The target was an SRPBCC domain-containing protein from a Chloroflexia bacterium. Its site consisted mainly of helices and adjoining loops, with aromatic and aliphatic side chains among polar and charged ones.

Target sequence: MIHKIHGELIVDDYGMVTCRFERVLPYPAARVWRHLVDRRHLHEWLTSEPGGFIRPRAGSPVHLPTIGGAVIRGEVIDYEAERYLAIGWESADWLGGIVEWTLTPQEGETALAFQHSDERMGSSQATRTLANWHLALDMFEESLAGRPRTWNRDAWQEYFLHYVRTLPHAELQ

Starting minibinder, 78 residues: MIILFVDKKDGKYILEAFELTKNSKGNPEELGKFEIPEIDITEEELLKIYLEKSEESGIKLSEKNKEEIKEALKEIFK

Every structure and outcome described here was computed, and none was measured. In the text, residues numbered above 78 belong to the target and the rest to the binder.

In the starting model, the binder's first strand paired with target H169, E171 and Q173 through backbone hydrogen bonds. The second strand, the loop after it and the second helix also met the target. Each candidate was compared with its parent sequence, the best design up to that point.

## Candidate 1

L20->T with K22->Y scored far below the starting design. L20, in the second strand, had rested against target Q157 and L161, while loop residue K22 had no stable partner. The candidate could not be placed reliably on the target. Threonine may have offered too little nonpolar surface, though the tyrosine could also have contributed.

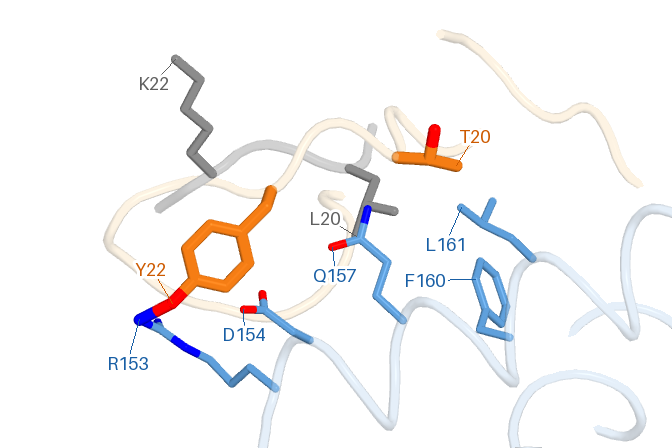
L20->T and K22->Y are shown with old side chains in gray, new ones in orange, and target R153, Q157, F160 and L161 in blue. The close-ups each come from a single predicted structure, whose polar contacts are dashed; a bond that most other predictions lack is treated as absent in the text.

## Candidate 2

The calculation strongly disfavored I3->S with T21->S. In the first strand, I3 had lain against target F160, V164 and L172, whereas loop residue T21 only grazed R153. No dependable binding mode emerged, plausibly because a small, polar serine could not cover that hydrophobic patch.

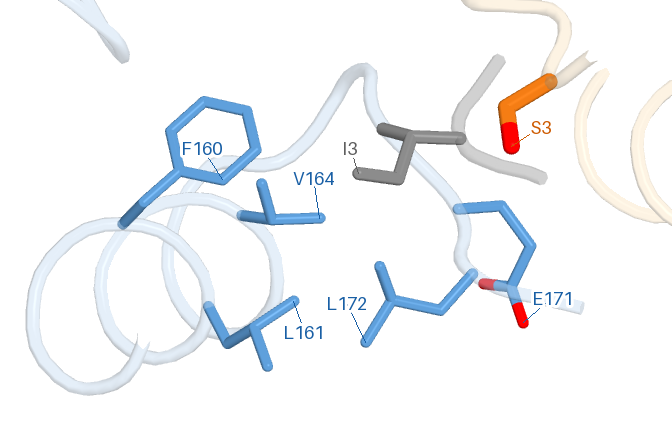
I3->S is overlaid on the parent's pose beside target F160, V164 and L172.

## Candidate 3

Combining M1->I with I3->Y underperformed in silico. M1 had contacted target L172, part of the patch beneath I3. The candidate's placement was uncertain, so a poor fit of the bulkier tyrosine remained only a possibility.

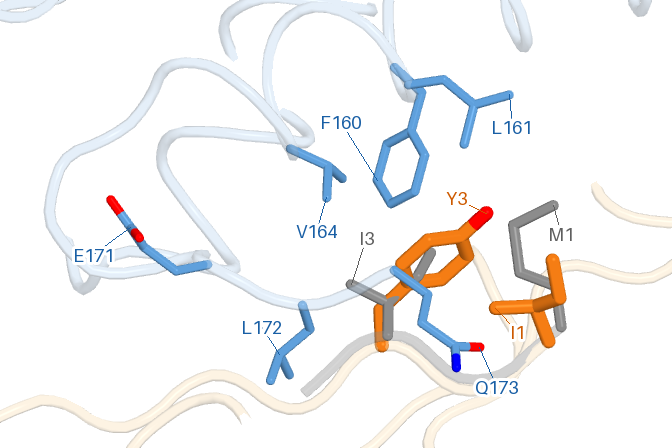
M1->I and I3->Y appear with target F160, V164 and L172.

## Candidate 4

D10->G with A72->K scored far above the parent sequence, and both substitutions were carried forward. Loop position 10 had no persistent contact before or after. A72, in the second helix, had touched target E171, but the lysine found no steady partner, so a new salt bridge did not explain the gain.

Instead, the binder shifted. I2 and L4 lost their backbone hydrogen bonds to target Q173 and E171, and I3 left L172. In exchange, L20 gained contact with W156 and F160, and the backbone of K22 bonded to R153. Seating leucine against aromatic rings may have outweighed the lost strand pairing, but neither substitution could be credited alone.

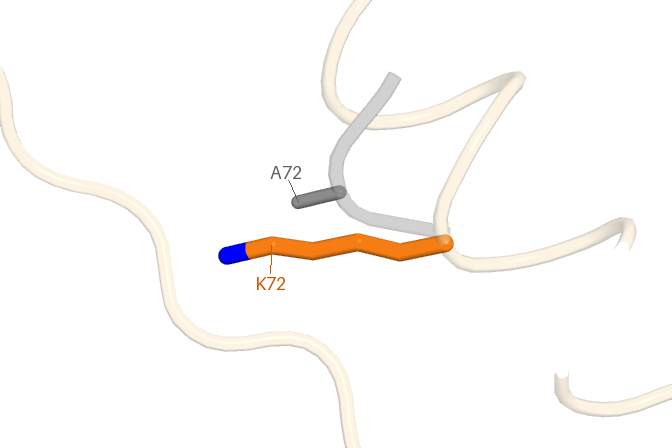
A72->K is shown with the old binder overlaid on the new pose and no target residue near enough to draw.

## Candidate 5

V6->Q and I76->S together were markedly inferior by the score. The backbone of first-strand V6 had hydrogen-bonded to target H169, whereas glutamine only brushed H169 and S123. Position 76, in the second helix, lost its faint contact with Q173, and I3 came off F160. Replacing two hydrophobic side chains with polar ones may also have weakened the binder's own fold.

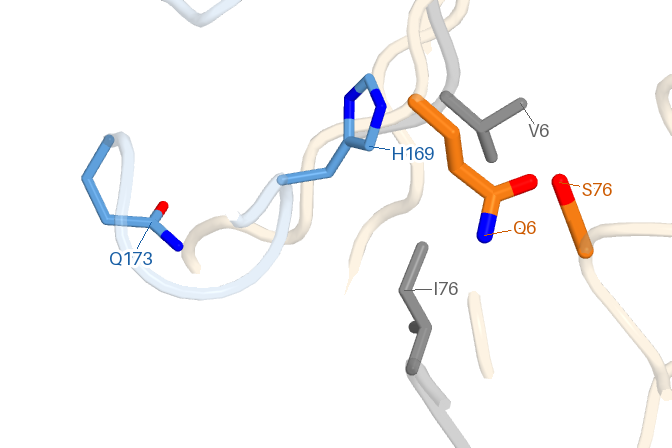
V6->Q and I76->S are drawn with target H169 and Q173.

## Candidate 6

The pair K8->T and K9->V was expected to hurt considerably. In the first strand, K8 had made a backbone hydrogen bond to target Q173, and K9 had skimmed L172 and the loop from E119 to G122. No reliable complex was predicted. Removing long, positive side chains near acidic E119 was one possible cause.

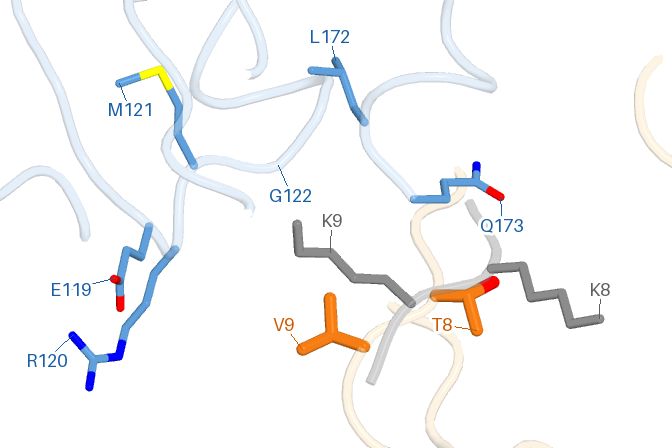
K8->T and K9->V appear beside target E119, R120 and Q173.

## Candidate 7

V6->I with K25->G outperformed the parent sequence in silico and replaced it. Position 6 exchanged its backbone hydrogen bond for light contacts with target S123, H169 and A170. Loop residue K25 had leaned on W151, while glycine only grazed W151, R153 and W156.

Nearby, the backbones of T21, K22 and S24 all gained hydrogen bonds to target Q157, although L20 lost contact with Q157 and I3 with F160. Glycine permits backbone angles that other residues resist and may have let the loop settle around Q157, but its effect was not separated from that of the isoleucine.

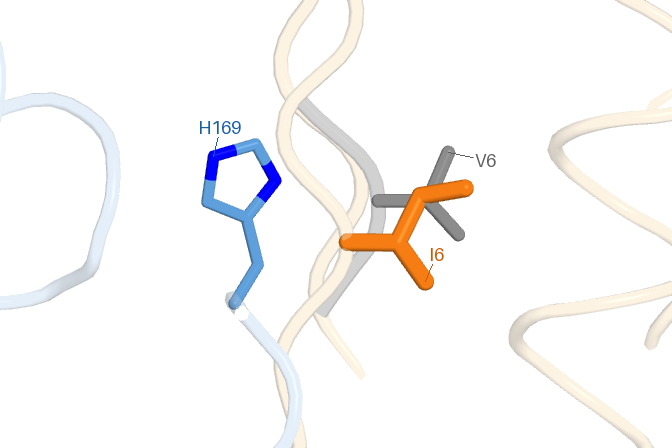
V6->I is shown next to target H169.

## Candidate 8

N23->E with K60->N scored well below the new parent sequence. Loop residue N23 had lightly touched target R153 and Q157, and glutamate engaged neither, despite the arginine's opposite charge. Position 60, in another loop, made no steady contact either way. The T21–Q157 bond and the L20–F160 and K8–Q173 packing disappeared, apparently outweighing gains that included a G25 backbone bond to R153.

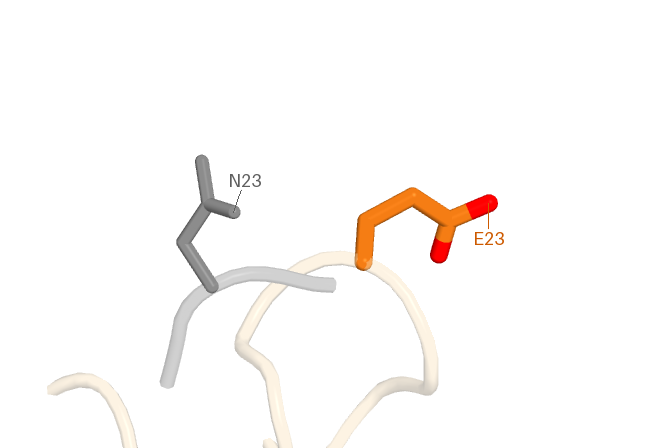
N23->E is shown with the old binder superposed on the new pose and no target residue within drawing range.

## Candidate 9

T21->S with N27->L was disfavored by the calculation. In the loop, N27 had hydrogen-bonded to target R128, whereas leucine, lacking a polar side chain, lay against R153 and W156. Positions 21, 22 and 24 all lost their backbone bonds to Q157, suggesting that added packing did not repay the loss of this polar network.

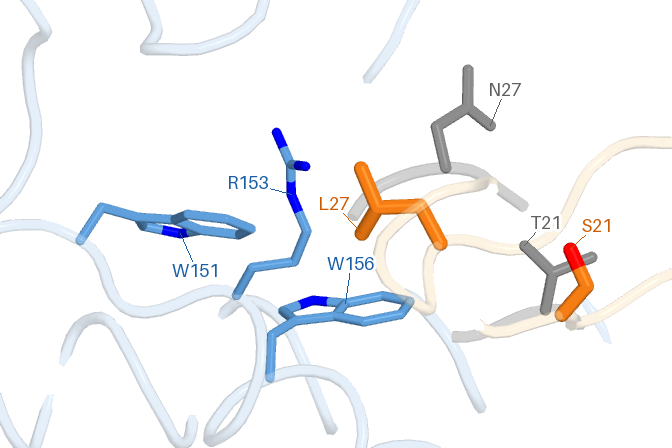
T21->S and N27->L appear with target W151, R153 and W156, with the old binder overlaid on the new pose.

## Candidate 10

K8->L with K9->Y underperformed severely in silico. In the parent sequence, K8 had packed against target Q173 and bonded to it through the backbone, while K9 had bonded to the E119 backbone and lain along R120. The candidate had no trustworthy placement, again suggesting that at least one lysine mattered.

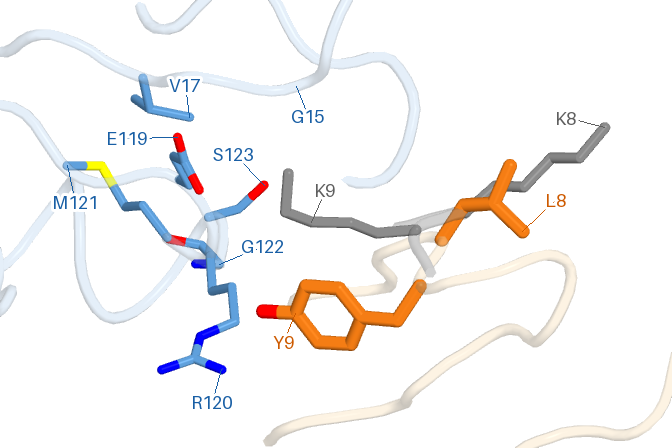
K8->L and K9->Y are drawn near target E119, R120, M121 and G122.

## Candidate 11

By the score, N27->L with N65->D was far inferior. Leucine again gave up the hydrogen bond to target R128, this time for contact with W156, and K22 and S24 again released Q157. Position 65, in the second helix, had no stable contact in either form. The repeated losses pointed to N27 as a support for the loop, although N27->L was never tested alone.

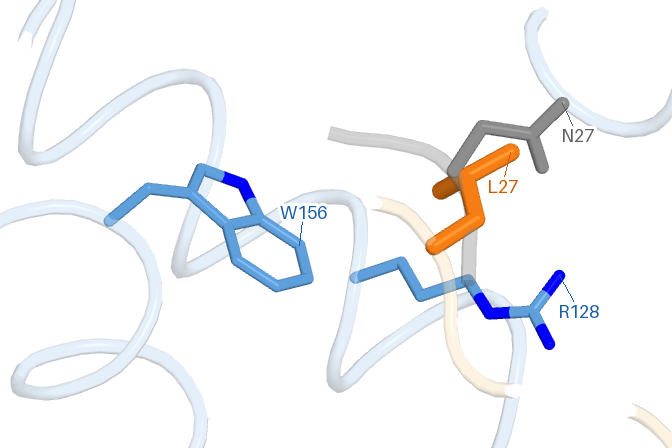
N27->L is shown with target R128 and W156.

## Candidate 12

K9->R with G26->N was heavily disfavored by the calculation. Arginine kept the charge but lost the bond to the target's E119 backbone, leaving only glancing contacts. Asparagine pressed on W151 and W156, which loop residue G26 had merely brushed. G25 gained a backbone bond to Q157, but K22 and S24 lost theirs, so the added side chain may have reshaped the loop.

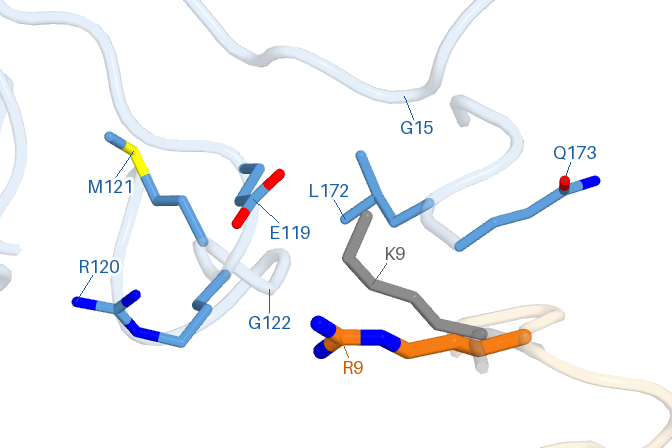
K9->R appears beside target E119, R120, M121, G122 and Q173.

## Candidate 13

K22->E together with K70->R was expected to hurt substantially. The backbone of K22 had bonded to target R153 and Q157, both of which glutamate scarcely reached. Position 70, in the second helix, remained without a steady partner. Because the lost bonds involved the backbone, the charge reversal may have acted indirectly, through the loop's position.

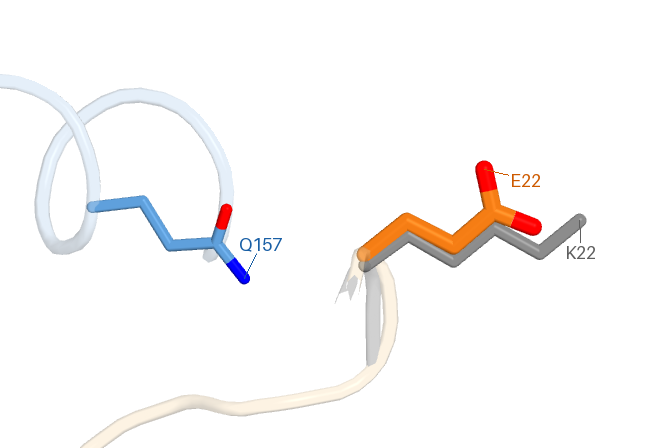
K22->E is drawn with target Q157.

## Candidate 14

The candidate carrying E16->L and E75->F scored far below the parent sequence. Second-strand E16 had hydrogen-bonded to target S124, and E75, in the second helix, had just reached A170. The new complex was too uncertain to interpret, though a leucine side chain could not have kept the bond to serine.

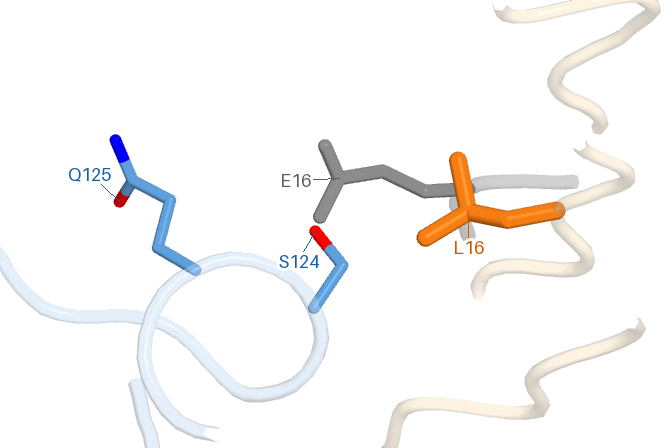
E16->L is shown beside target S124 and Q125.

## Candidate 15

I3->Y with P28->K greatly underperformed in silico. I3 had contacted target V164, and loop residue P28 had nestled against R128, W156 and F160. As with the earlier tyrosine at position 3, no clear binding mode was found. Lysine may have added a penalty by replacing a compact nonpolar ring with a positive charge near R128.

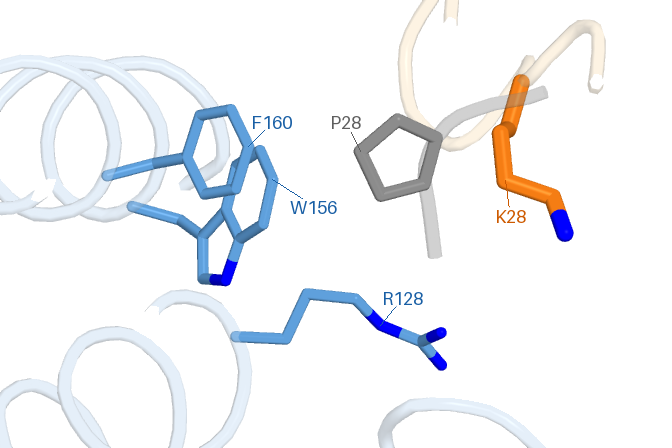
P28->K is overlaid on the parent's pose with target R128, W156 and F160.

## Candidate 16

The calculation sharply disfavored F5->H with L20->N. First-strand F5 had lain among target S123, S124, T127, F160, V164 and H169, and L20 had covered F160 and L161. The candidate could not be positioned with confidence, probably because the more polar replacements suited the hydrophobic patch poorly.

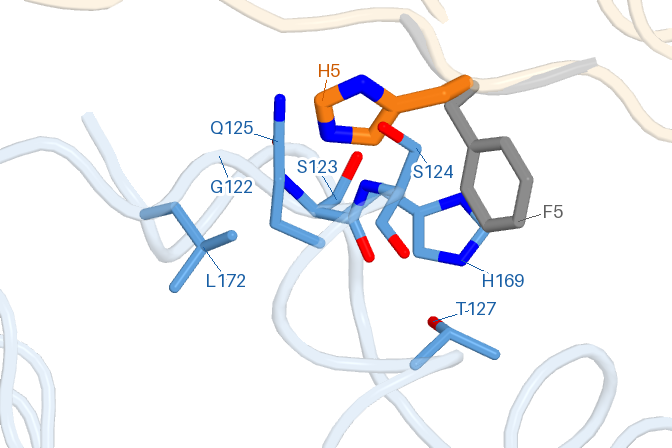
F5->H is overlaid on the parent's pose near target S123, S124, T127 and H169.

## Final design

Candidate 7 was the best overall. It carried V6->I, D10->G, K25->G and A72->K, scored far above the start, and had a confidently predicted interface.

Final sequence: MIILFIDKKGGKYILEAFELTKNSGGNPEELGKFEIPEIDITEEELLKIYLEKSEESGIKLSEKNKEEIKEKLKEIFK

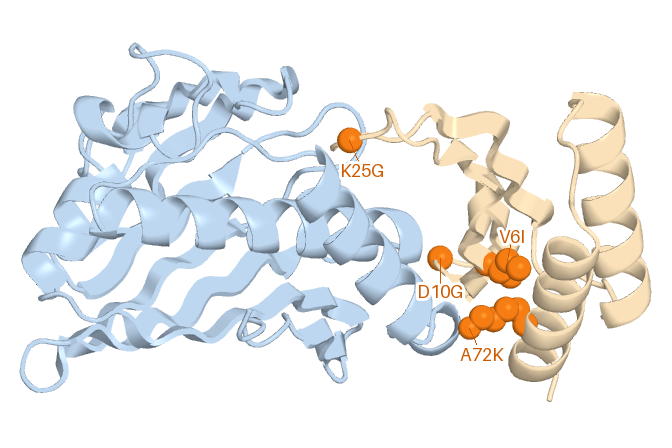
The final complex is shown with the target in pale blue, the binder in pale orange and the side chains that differ from the start as orange spheres.

The predictions favored a hydrophobic center on the binder: aliphatic I3 and L20, aromatic F5 and compact P28, together covering target W156, F160, L161 and V164, with F18 against S124. Around it they favored polar residues able to hydrogen-bond, namely D7 to target S123, E16 to S124, N27 to R128 and K9 to the E119 backbone, while K8 met Q173. They also favored a loop with glycines at 25 and 26, in which the backbones of T21, K22 and S24 reached target Q157 and that of K22 reached R153.

Because all substitutions came in pairs, preferences at single positions remained inferences. With that limit, the calculations argued against making the hydrophobic center polar, placing tyrosine at position 3, replacing the lysines at 8, 9 or 22, and trading the loop's hydrogen bonds for extra packing on the target's tryptophans.